A binder for this site has to cover greasy side chains while accommodating the acidic loops around them. Burying hydrocarbon is usually favorable, but a polar group that loses its water needs a new partner. The target is an outer membrane protein beta-barrel domain-containing protein from Nonlabens, and the binder is an 87-residue helical miniprotein.

Target: MKKLTIIFLLLLGSFCVGQENESSIGLHIGYPLDNEVSQYNFGIFINPMWELSEDSYLGGYLGLNYIVLQSEDAGGAELPLADFGASYKYYFLEFVYAQVNGGISYNGPEGFFTVAGFANPTIGYSFNSTNVFVGYRKLFFNDANLDSIEAGISFKFF

Starting binder: SLSKKQRKFLLVLIEDAADNVEEVIKKAKKHPDADSKEIKSKIKKIKELLAEIIKKYDEGKKANVKKIMQLNKELGITIFKLMKIIQ

In silico complex, binder last:
């Protein structure tokens, strides 16, 4: 509990620093590389970012990721995760960037109170206030991992 | 029916739930009002829900993932309500 509180406070502190802001809100949908355990996932996120140098940004990542697990019942079974992390973005072309998001995924209070790690490398295309991106997400549970190919869209709001 | 991978993944989640239940009950029993009807009632419900989740998991290949996840949702809500009381 105290460790999660400290991580959250550090992420909040990151919002108070920075000269240029490239903050966004977005959606992602994913399909598992192995569909035996999960069917698909979808989520939303907020991605506050601050310029480090001409083409690079550092920021926070706050999200909700809903994993739909395989089940005999129609519609599957949902495993909701709250994501808390950091992001690094680099534009290697004028409109094309690489971004890595990573941190902790937490299933609670409506769940098992499980903590997993997540890593989410992406490549995106930025035009006007919009980003479209594809990527990979890996979740690190104690003795199990889940991974997916993802696609998404986000909108800059400052 | 459930595959071995599905059962393994569910077990990871259930073990985490069991650890969290143990921790919350320990904290609740140390609370000044631990003998109150409200705290005792929530501890009892948490224990019953966890026991039912484990029972459903022990059904093996016939276990229902959605049912287990629904029971765990109720467990999590009950734990959250208890934590609000014992802050």

Every structure and outcome here comes from computation, not from binding measurements. Edits are always to the binder, and each mutant is compared with the parent, the best design so far.

## Mutant 1: A17M

A17, on helix 1, rests against target F112. With methionine, the modelled interaction is about as strong as before. M17 also reaches target F113, but binder D16 stops packing on target T114, so the changes may cancel.

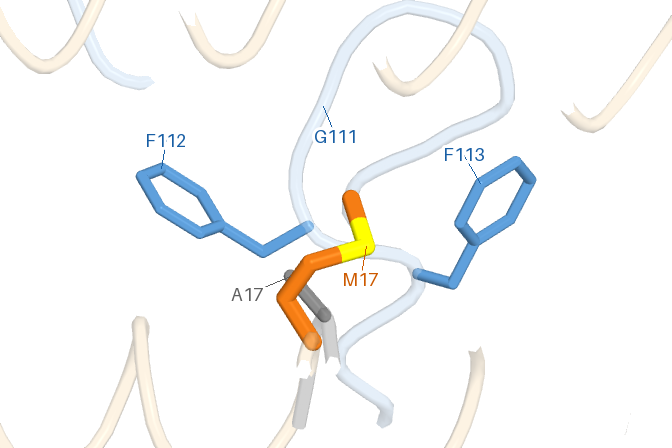
A17M beside target G111, F112 and F113, with the old side chain gray, the new one orange and target residues blue. Here and below, any dashes link polar atoms that lie close in one sampled model; the text follows the consensus of the predictions, so the two can differ.

## Mutant 2: V65N

V65, on helix 3, lies against target L69 and S71. Asparagine is predicted to destabilize the complex. N65 hydrogen-bonds to the target's Q70 backbone but gives up both packing contacts, and several hydrogen bonds elsewhere disappear. The new bond probably cannot repay the lost nonpolar cover.

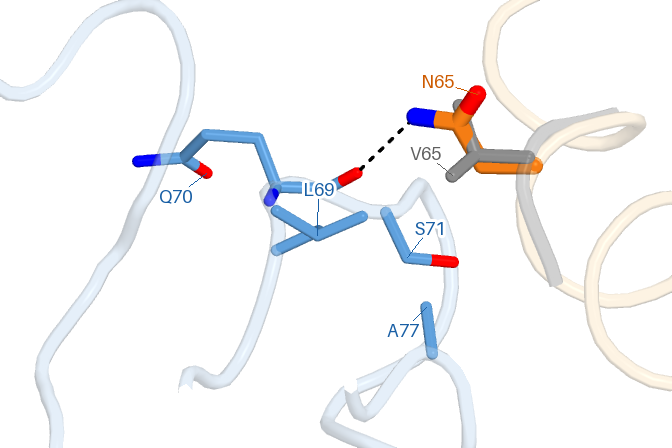
V65N with target L69, Q70, S71 and A77.

## Mutant 3: I14R

I14, on helix 1, only grazes target F112. The calculation is indifferent to arginine here. R14 finds no lasting partner, which suggests a peripheral position, although some contacts elsewhere rearrange.

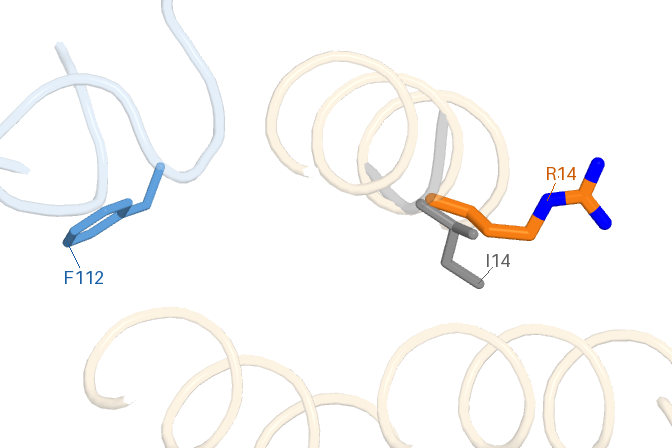
I14R near target F112.

## Mutant 4: Q6L/I77S

Q6, on helix 1, hydrogen-bonds to the target's Q70 backbone, while I77, on helix 3, leans on target E110. The modelled interaction gets stronger, and this mutant becomes the parent. L6 packs against target V37 and Q70, and S77 still touches E110. Leucine plausibly suits the neighboring valine, but neither edit is tested alone.

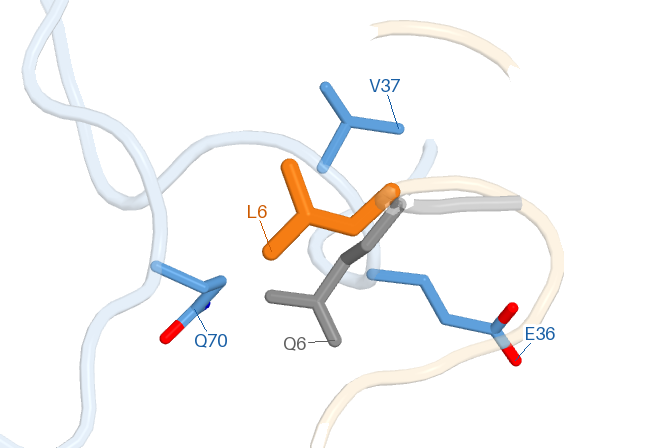
Q6L with target E36, V37 and Q70.

## Mutant 5: S3P/K5R

S3, in the opening loop, hydrogen-bonds to the target's E36 backbone. K5, on helix 1, packs on E36 and forms a salt bridge with target D34. The pair is expected to hurt. R5 keeps the bridge, whereas P3 touches E36 without hydrogen bonding, and binder E15 now sits near the like-charged target D143. The lost bond or that repulsion could be responsible.

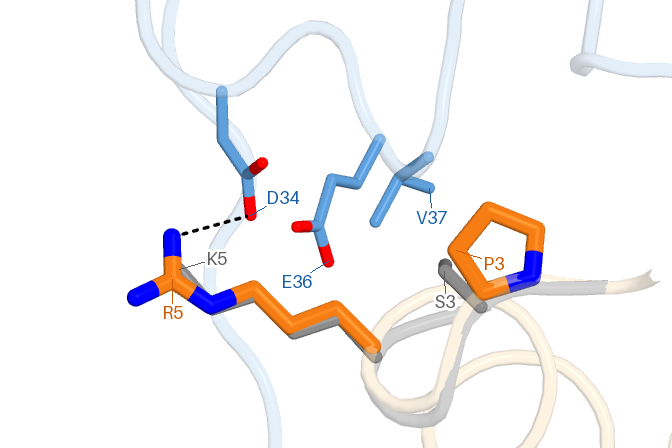
S3P/K5R with target D34, E36 and V37.

## Mutant 6: K62L

K62, on helix 3, has no stable contact with the target. Leucine is favored by the calculation and is carried forward. L62 packs against target Q70 and S71. Nearby, binder A63 meets target E72, and binder K66 gains a salt bridge to target D73 and a contact with G76. Leucine seems to seat this end of the helix against the loop.

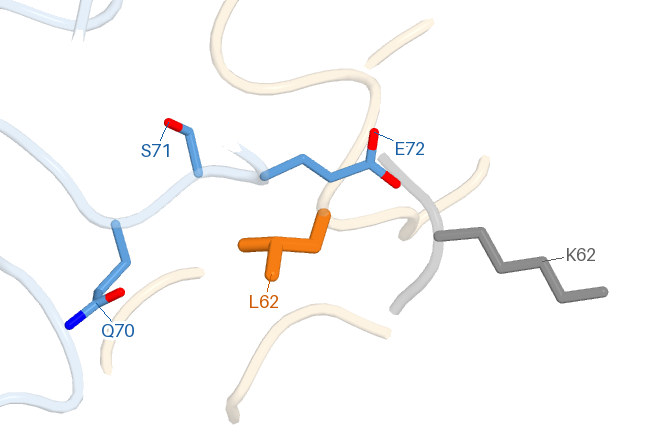
K62L with target Q70, S71 and E72, the old binder superimposed on the new pose.

## Mutant 7: V12T/E15K

On helix 1, V12 touches target N142 and E15 has no regular partner. Predicted binding is essentially unchanged. T12 just brushes target N142 and D143, and K15 remains unengaged. Binder D16 gains a hydrogen bond to N142 while binder K8 loses one to the D143 backbone, perhaps an even trade.

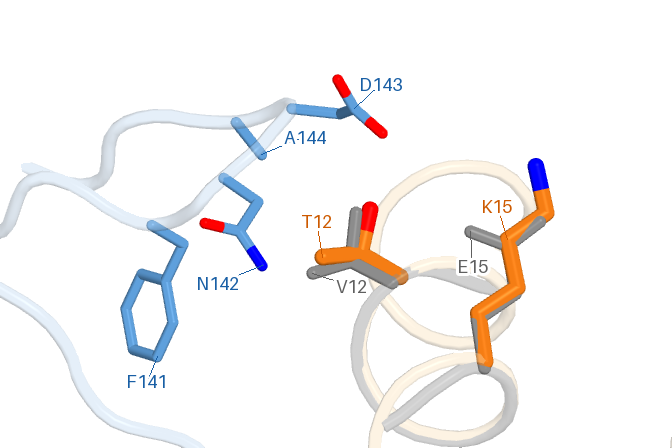
V12T/E15K with target F141, N142, D143 and A144.

## Mutant 8: E48A

E48, on helix 2, lies away from the target. Alanine is expected to neither help nor hurt. It makes no contact either, so removing this charge appears irrelevant to the interface.

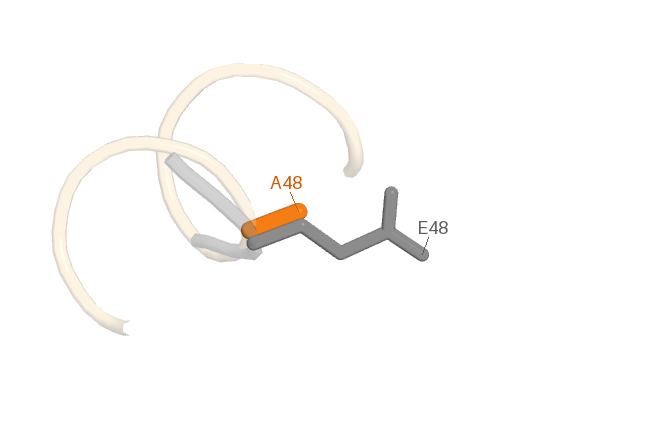
E48A, with no target residue close enough to draw.

## Mutant 9: L6K/K73F

L6 packs on target V37 and Q70, and binder K73, on helix 3, skims target E110. This mutant is predicted to bind far worse. K6 keeps those neighbors and adds target E36 without forming a salt bridge, F73 lies against E110, and binder S3 loses its hydrogen bond. A charge beside valine and a ring beside glutamate are both plausible mismatches, and their effects cannot be separated.

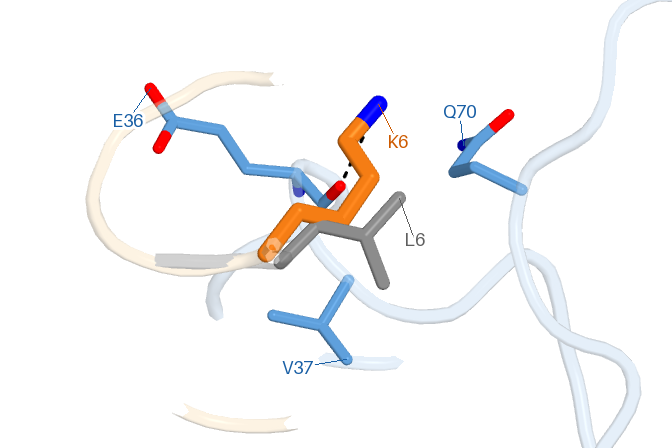
L6K with target E36, V37 and Q70.

## Mutant 10: L6W

The same leucine, against target V37 and Q70, now becomes tryptophan. The modelled interaction gets much weaker. W6 additionally reaches target L69, but binder S3 loses its bond to target E36, A17 leaves target F112, and L62 leaves Q70. Such scattered losses suggest that the bulky ring shifts the whole binder.

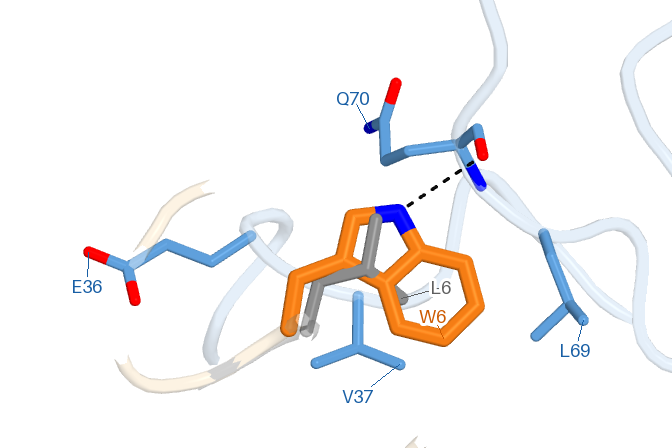
L6W with target E36, V37, L69 and Q70.

## Mutant 11: L10V/L13F

On helix 1, L10 lightly touches target L69, while L13 nestles among target L79, F112 and T114. The calculation strongly disfavors the pair. V10 loses touch with the target. F13 trades F112 for target N107 and F141, and binder K66 loses its salt bridge. The ring may fit poorly, though this mutant cannot assign the blame.

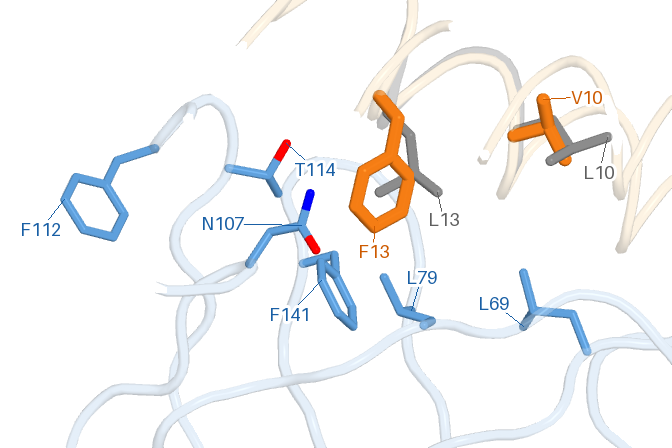
L10V/L13F with target L69, L79, N107, F112, T114 and F141.

## Mutant 12: V12I/A17V

V12 contacts target N142, and A17 contacts target F112. Together the edits are predicted to stabilize the complex, giving a new parent. I12 packs on target D143 and A144. V17 touches both F112 and F113, and its backbone hydrogen-bonds to that of F112. Modestly larger branched side chains may fill space better, but the credit belongs to the pair, especially as M17 also reached F113 without a gain.

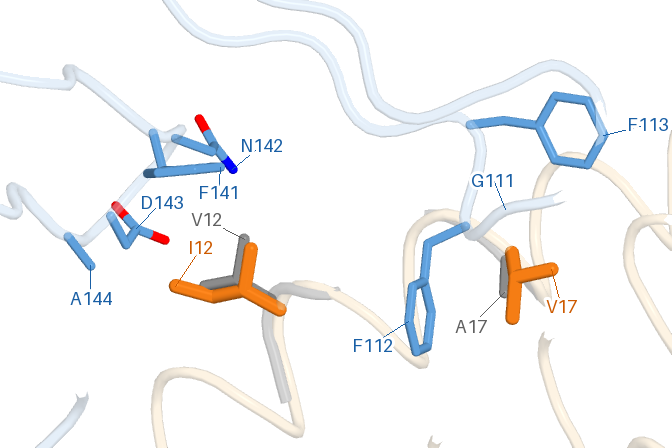
V12I/A17V with target G111 to F113 and F141 to A144.

## Mutant 13: R7Q/D58N

Neither R7, on helix 1, nor D58, on helix 2, holds on to the target. Neutralizing both leaves the modelled interaction about where it was. The new amides are equally unengaged, which likely explains the indifference.

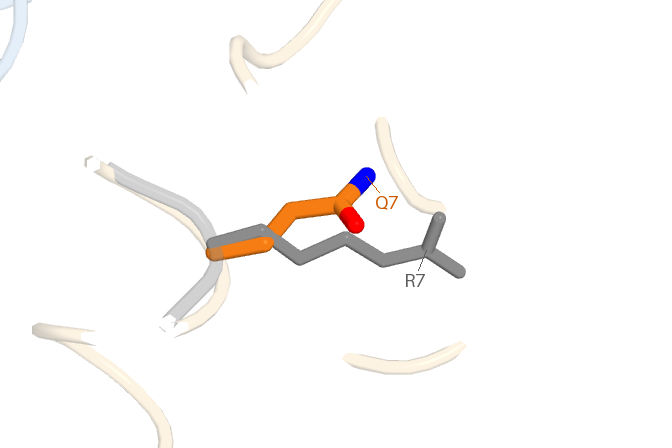
R7Q, with no target residue within drawing range.

## Mutant 14: L13F

L13, still against target L79, F112 and T114, is now changed alone. Phenylalanine is expected to hurt badly. F13 retains L79 and T114 but again loses F112, while binder I12 and D16 stop packing on target A144 and T114, respectively. The rigid ring probably fits less well than leucine, and it could by itself account for mutant 11.

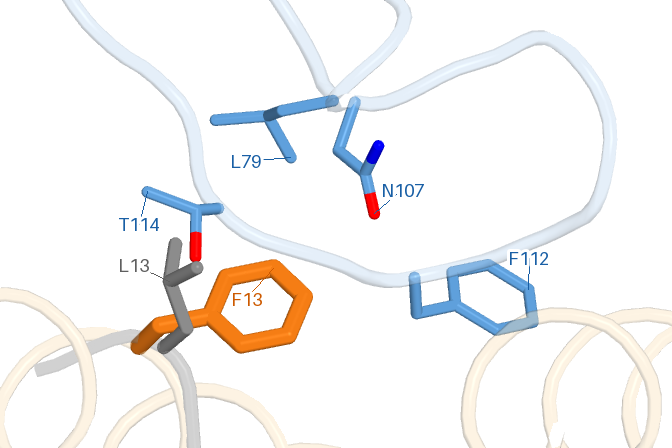
L13F with target L79, N107, F112 and T114.

## Mutant 15: E23K

E23, on helix 1, has no persistent target partner. Reversing its charge makes little difference to predicted binding. K23 finds no partner either, so an acidic target does not seem to reward positive charge just anywhere.

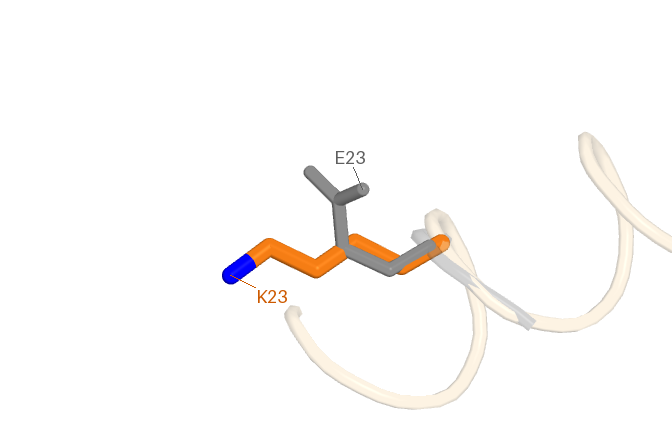
E23K, with no target residue near enough to show.

## Mutant 16: R7Q/I54V

R7 and the helix 2 residue I54 both sit outside the interface. The calculation rates this mutant level with the parent. Q7 and V54 also stay clear of the target, consistent with the earlier tolerance of R7Q.

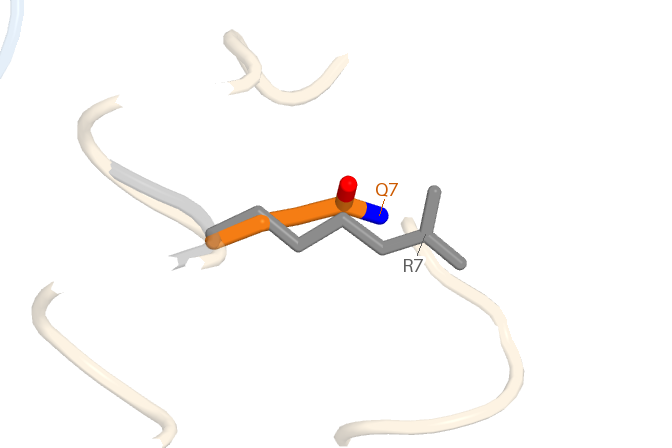
R7Q, without any target residue close enough to include.

## Mutant 17: K37P/Y57F

K37 and Y57, on helix 2, make no sustained target contact. The complex is predicted to be about as stable as before, and the parent stays. Neither new residue engages the target, and binder I12 slips off target A144 at no evident cost.

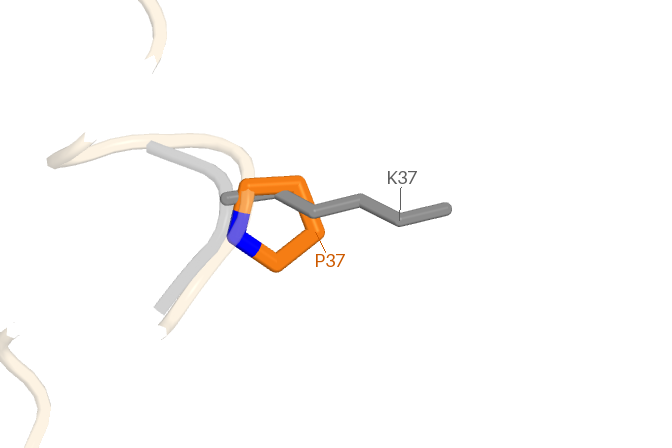
K37P, with no target residue in range.

## What this target wants

The best design overall is mutant 12, which carries Q6L, V12I, A17V, K62L and I77S. It is predicted to bind far better than the starting design, with a confidently modelled interface.

Final binder: SLSKKLRKFLLILIEDVADNVEEVIKKAKKHPDADSKEIKSKIKKIKELLAEIIKKYDEGKLANVKKIMQLNKELGSTIFKLMKIIQ

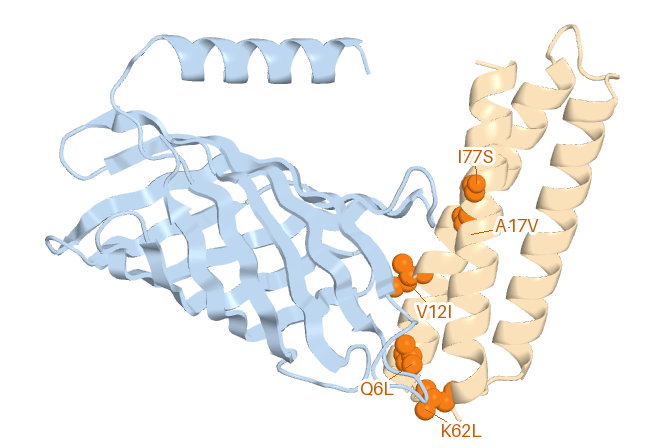
The final complex, with the target pale blue, the binder pale orange and side chains that differ from the start as orange spheres.

The predictions favor a hydrophobic core built from helices 1 and 3. Binder F9 covers target V37, L69, L79, F141 and L146, and binder M69 covers target L69, A77, L79 and F112. Binder I79 and F80 add contacts with target F113 and P109, respectively. None of these four is varied, so their importance is inferred from structure.

Among the positions tested, the calculation prefers medium-sized aliphatic side chains: leucine at binder 6, 13 and 62, valine at 65, and isoleucine at 12 together with valine at 17. Around them, the favored design keeps polar groups with specific partners. Binder K5 and K66 pair with target D34 and D73, while binder S3, K8, D16 and N72 hydrogen-bond to target E36, D143, T114 and G111, respectively.

The predictions argue against tryptophan at binder 6, phenylalanine at 13 and asparagine at 65, and against the combinations S3P/K5R and L6K/K73F. Edits on helix 2 and charge changes away from the contact surface offer little expected benefit.